The target is the Hpt domain-containing protein from Gillisia hiemivivida.

Target sequence: MIFLENILFHHLKKKEIETAPIATNSLHFDKQELMDKLEGDEEAYAELMEMVKANLIDIQNKLDLAIEAEEIEDVRKVAHALKGSSLNCCFYVLKDLSLSLEHIDTHDKSVLLSRNNDIKKEIQIVLELI

Starting minibinder sequence: QLSRRIVSISYEADGKERTLTRARARIRRRKDGDLVLILFYLYEDDDDDDDDFDYFQLGRIDITSGGKATLTFLEDEKESYDVDVDLEELLQ

All structures and changes in binding described here come from computation, not measurement.

## Candidate 1: R28F and F53Q

With R28F and F53Q, interaction with the target is predicted to be disfavored. In the starting design, binder R28 forms a salt bridge with target E39, while binder F53 rests against target K62, D74, K77 and V78. The mutations remove a complementary charge and a nonpolar ring, but the variant cannot be placed reliably, and neither can be singled out. The starting design remains the running best.

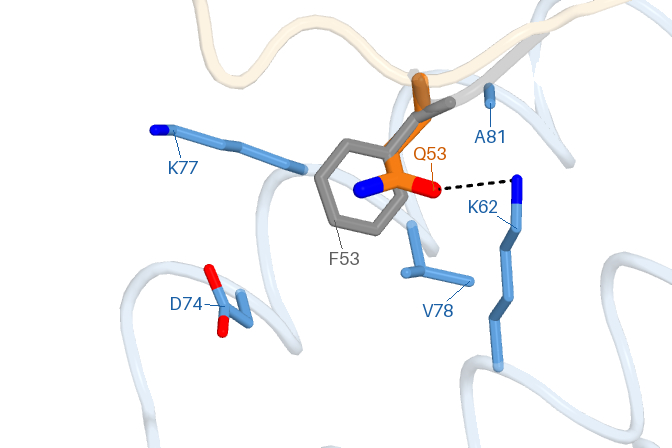
F53Q is shown beside target K62, D74, K77 and V78, with the old side chain gray, the new one orange and target residues blue. Here and below, any dashes link polar atoms that lie close in one sampled model; only those that persist from model to model count as bonds in the text.

## Candidate 2: R26K and L42R

R26K with L42R: a far worse binder, by prediction. Binder R26, on strand 3, pairs with target D41 and E43, and binder L42, on strand 4, touches target N55. Lysine keeps the charge with a shorter reach, whereas arginine brings bulk and charge to a nonpolar position. Either might disturb the fit, but there is no dependable model of the complex to tell. Neither is kept.

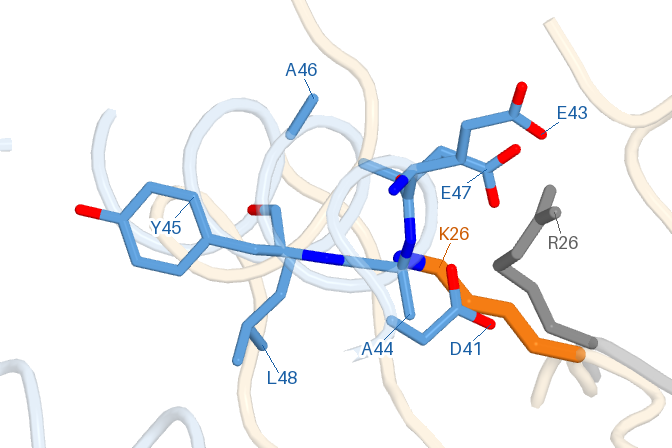
R26K is overlaid on the earlier design's pose, near target D41, E43, A44 and E47.

## Candidate 3: F56I and D82Q

Relative to the running best, F56I with D82Q is predicted to favor complex formation. On binder strand 5, F56 contacts target L48 and M51. I56 meets M51, V52 and N55 instead, and keeps the backbone hydrogen bonds to target S85 and N88. The binder shifts, and its E75 gains a hydrogen bond to target N88.

Binder position 82 has no lasting contact before or after, so a better fit of the smaller, branched isoleucine is the likelier cause, though it is not tested alone. Both mutations are carried forward.

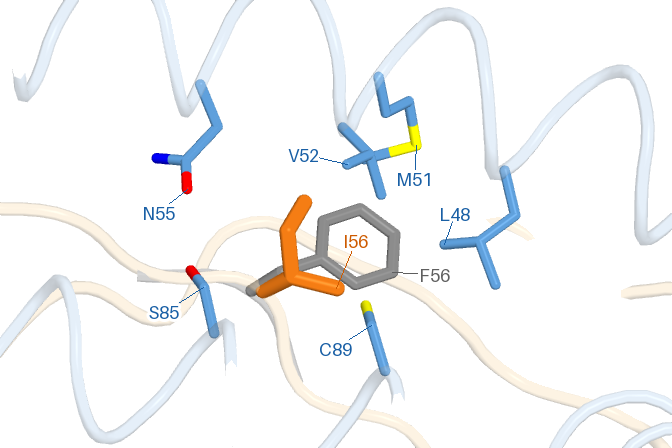
F56I is shown among target L48, M51, V52, N55 and S85.

## Candidate 4: R26F

What R26F produces is tighter predicted binding. Binder position 26 gives up its salt bridges to target D41 and E43, and the ring lies along target E43, A44 and E47. Binder I38 also gains contact with target E39. Alanine and the methylene groups of the glutamates offer a nonpolar surface within this acidic patch, and covering it may be worth more than ion pairs that compete with water. R26F joins the running best.

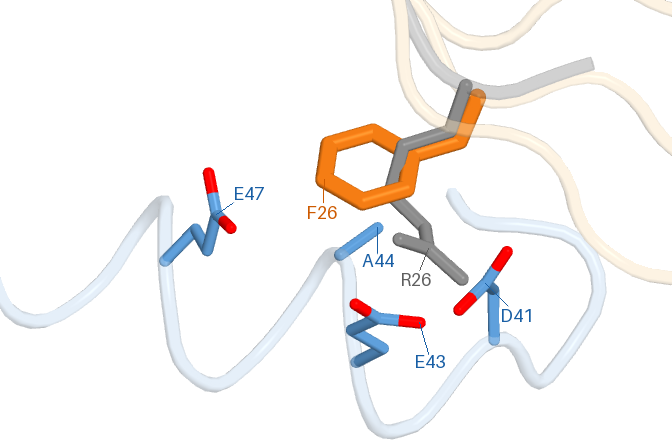
R26F is shown against target D41, E43, A44 and E47.

## Candidate 5: D54T and I56H

Under D54T and I56H, interaction with the target is expected to be strongly disfavored. Binder position 54 loses its backbone hydrogen bond to target N55 and makes only glancing contacts. Binder I56 nestles among target M51, V52, N55 and C89, whereas H56 retains just the backbone bond to target N88. A polar ring probably suits this largely nonpolar site poorly, although the threonine may contribute. Both mutations are dropped.

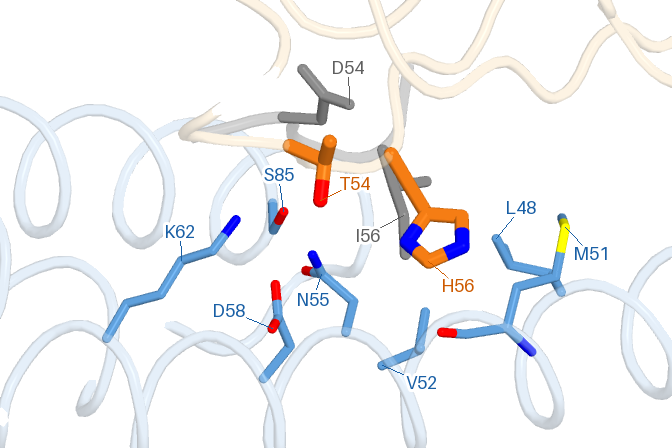
I56H and D54T are shown with target residues including M51, V52, N55 and S85.

## Candidate 6: F40E

F40E: a much worse predicted binder. From binder strand 4, F40 covers target A44, E47, L48 and M51, while E40 only grazes M51. The binder moves, parting its F26 from target E43 and its I38 from target L38 and E39. The likely cost is placing a carboxylate against a hydrophobic surface, next to the like charge of target E47. The running best is unchanged.

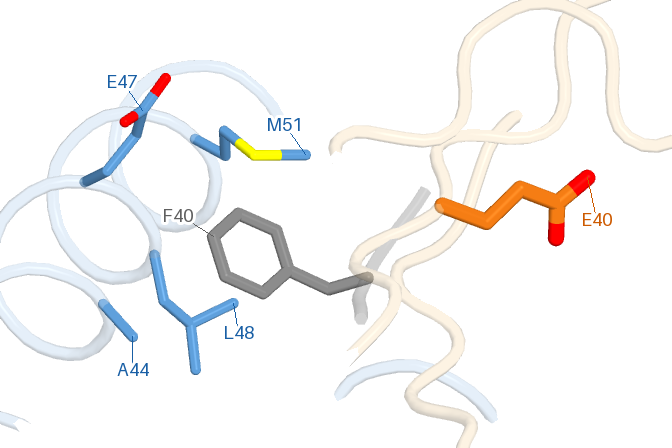
F40E is shown facing target A44, E47, L48 and M51.

## Candidate 7: F26E and Q57Y

Compared with the running best, F26E with Q57Y is computed to disfavor complex formation sharply. Binder F26 lies on target E43, A44 and E47, and binder Q57 leans on target N88. The variant has no trustworthy placement, so its contacts are unknown. Repulsion between the new glutamate and the acidic patch is plausible, but a role for the tyrosine cannot be excluded. Neither mutation is retained.

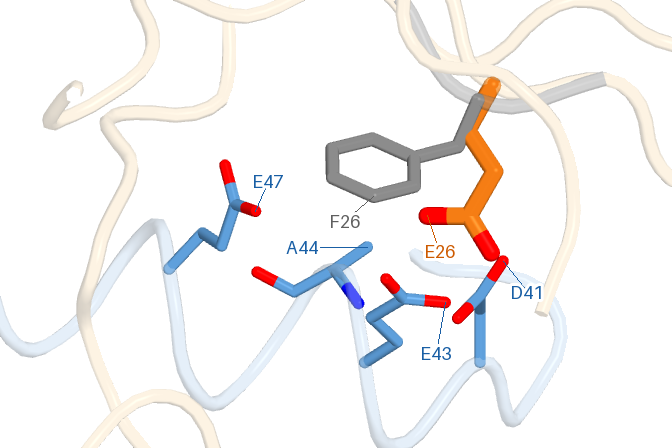
F26E is overlaid on the earlier design's pose, beside target D41, E43, A44 and E47.

## Candidate 8: L2S and F40I

What L2S and F40I produce together is tighter modelled binding. Binder L2 has no stable contact, but S2 hydrogen-bonds to target D41. Binder I40 keeps the contacts with target A44, L48 and M51 and lets go of E47. Binder I56 now reaches target L48, and binder E75 gains a backbone hydrogen bond with target K37. The gain may come from the serine's bond, from a smaller hydrophobe letting the sheet settle, or from both. The pair enters the running best.

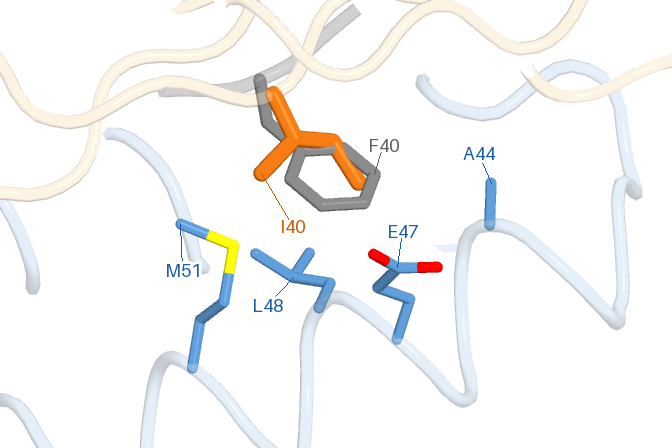
F40I is shown with target A44, E47, L48 and M51.

## Candidate 9: F53D and Q57L

With F53D and Q57L, interaction with the target is predicted to be essentially unaffected. Binder F53 touches target D74, K77 and V78. D53 stays against V78, hydrogen-bonds to its backbone and forms a salt bridge with target K62. Binder L57 only brushes target N88, where Q57 sits closer. Polar contacts may make up for the lost ring, though the two mutations could also offset each other. Neither is adopted.

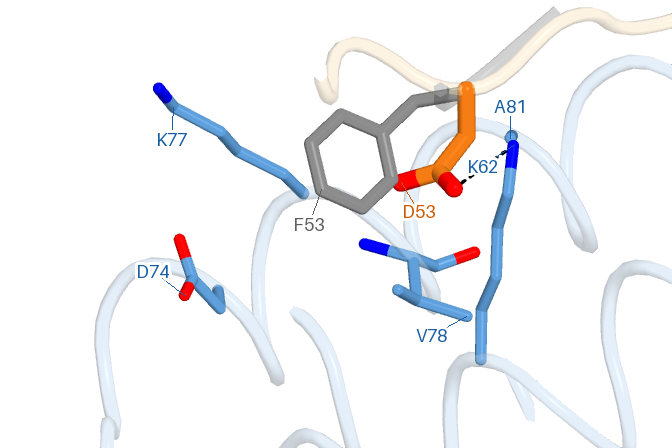
F53D is shown near target K62, D74, K77 and V78.

## Candidate 10: V36R and D45A

V36R with D45A: no appreciable change in predicted binding. Binder V36 has no steady partner, while R36 reaches target E39 to form a salt bridge. Binder position 45 stays out of regular contact. Elsewhere, binder D51 approaches the like-charged target D74, and contacts with target M51, N88 and K37 are lost, which may cancel any gain. The running best stands.

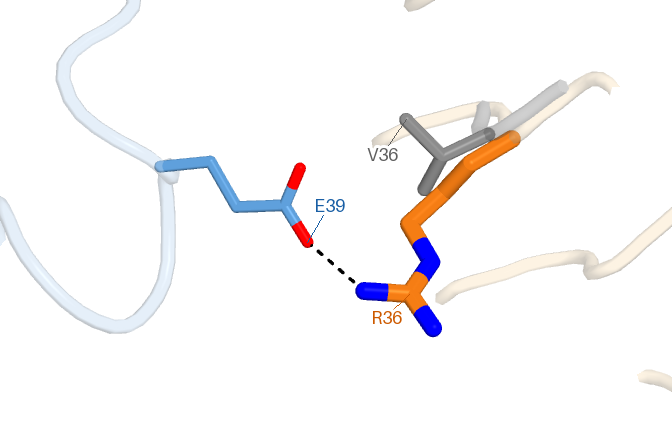
V36R is shown with target E39.

## Candidate 11: V36R

Relative to the running best, V36R alone seems to leave modelled complex formation unaffected. The salt bridge to target E39 appears again, while binder L74 and E75 lose their backbone hydrogen bonds with target K37. D45A therefore does not appear to have masked a benefit. The extra ion pair may simply be worth no more than the contacts lost, and it is not kept.

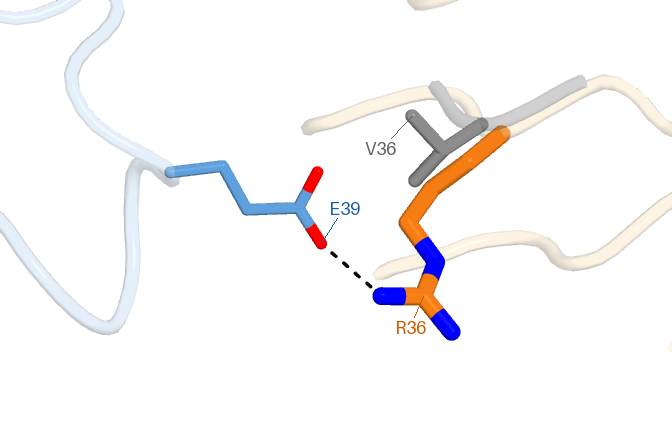
V36R is shown as a single mutation beside target E39.

## Candidate 12: I63V and E75A

What I63V and E75A produce is largely unaltered predicted binding. Binder position 63 has no persistent target contact with either side chain. Binder E75, in a loop, touches target L87 and shares a backbone hydrogen bond with target K37, whereas A75 touches target N88. This looks like an even trade, and neither mutation goes forward.

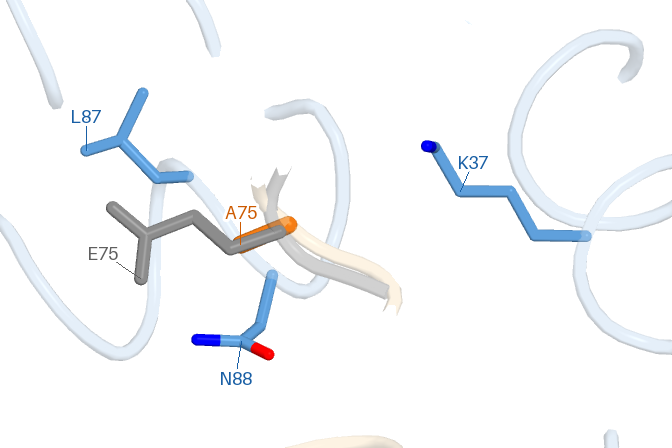
E75A is shown near target K37, L87 and N88.

## Candidate 13: E75A

Under E75A alone, interaction with the target is expected to stay about the same. The binder again exchanges contacts with target K37 and L87 for contact with N88. This suggests that the glutamate side chain is dispensable and that I63V has little effect. The running best keeps E75.

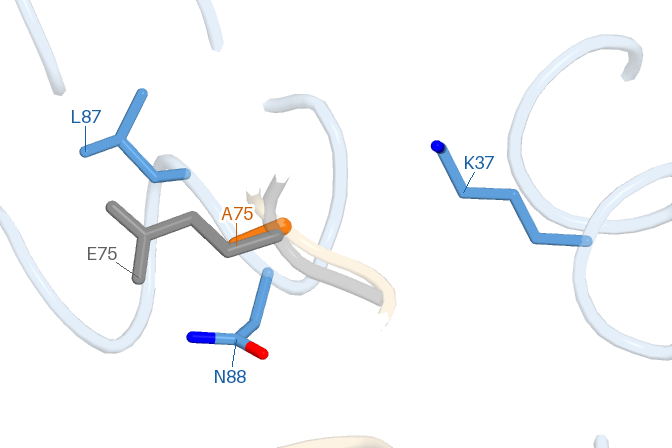
E75A is shown as a single mutation with target K37, L87 and N88.

## Candidate 14: D54S

D54S: little or no change in computed binding. Aspartate and serine at this binder loop position make the same backbone hydrogen bond to target N55. A main-chain contact can survive a change of side chain, which probably explains the tolerance. The mutation is not taken up.

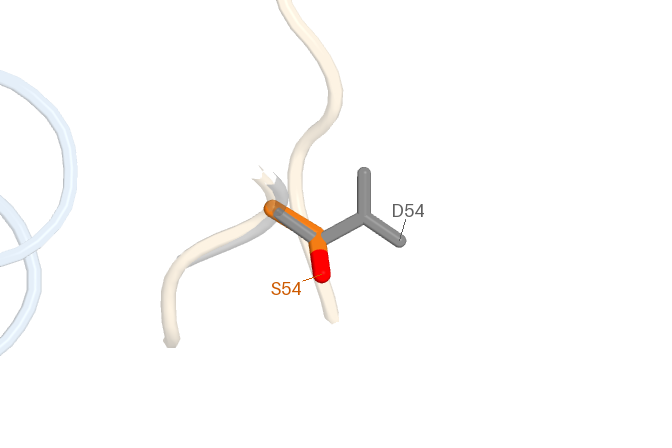
D54S is shown with no target residue close enough to draw.

## Candidate 15: I56S

Against the running best, I56S is predicted to disfavor complex formation heavily. Binder I56 fits against target L48, M51, V52 and N55, with backbone hydrogen bonds to S85 and N88. S56 loses all of this and scarcely reaches N88. Binder L58 and L74 also lose their backbone bonds to target N88 and K37, respectively. Nonpolar bulk here apparently seats the strand so that its backbone can pair with the target. I56 stays.

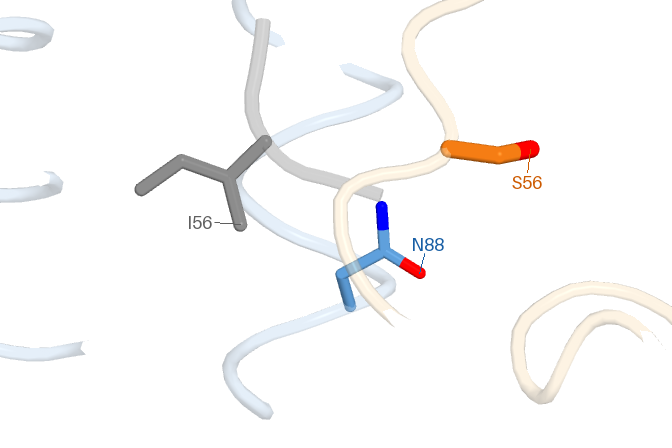
I56S is shown near target N88, with the old binder overlaid on the new pose.

## Candidate 16: D32N and D54Y

What D32N and D54Y produce is about the same predicted binding. Binder position 32 has no sustained contact either way, and binder Y54 preserves the backbone hydrogen bond to target N55, again suggesting that the main chain is what counts. A new hydrogen bond from binder D45 to target H80 brings no evident advantage. Both mutations are left out.

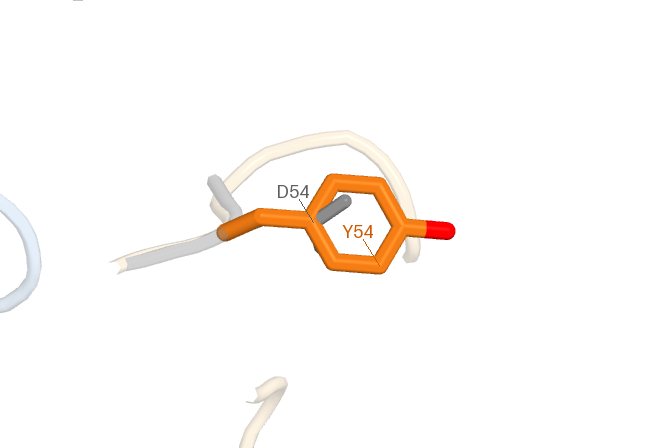
D54Y is shown with no target residue within drawing distance.

## The resulting design

The overall best is candidate 8, which carries L2S, R26F, F40I, F56I and D82Q. It is predicted to bind far better than the start, and its interface is modelled with confidence.

Final sequence: QSSRRIVSISYEADGKERTLTRARAFIRRRKDGDLVLILIYLYEDDDDDDDDFDYIQLGRIDITSGGKATLTFLEDEKESYQVDVDLEELLQ

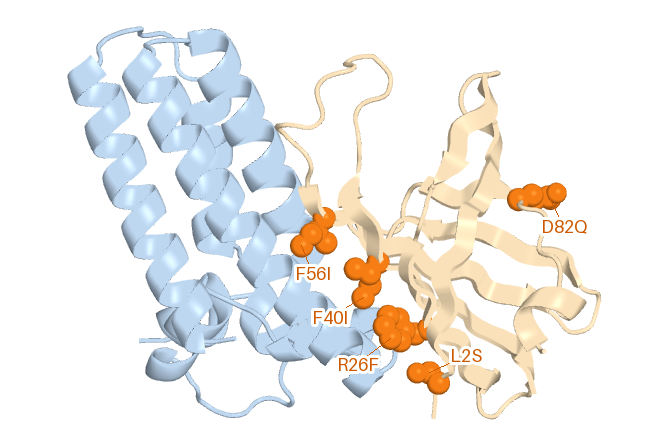
The whole final complex is shown with the target pale blue, the binder pale orange and side chains that differ from the start as orange spheres.

The predictions favor a nonpolar center, with binder positions 40 and 56 covering the target helix around A44, L48, M51 and V52. Isoleucine replaces phenylalanine at each in an improved design, though each time alongside another mutation. At binder position 26, phenylalanine is preferred to arginine despite the acidic surroundings. Backbone hydrogen bonds from binder positions 54, 56 and 58 engage target N55, S85 and N88, and binder Y55 covers target A81, G84 and S85.

Around this center, binder R4, R24, R28 and R30 pair with the target's acidic E47, D41 and E39, and binder S2 bonds to D41. A further arginine at binder position 36 adds no predicted benefit. The binder's loops allow some freedom, accepting serine or tyrosine at 54, alanine at 75 and, alongside Q57L, aspartate at 53. The predictions argue most strongly against a polar side chain at binder position 56 and a negative charge at 40, and probably against a negative charge at 26 as well.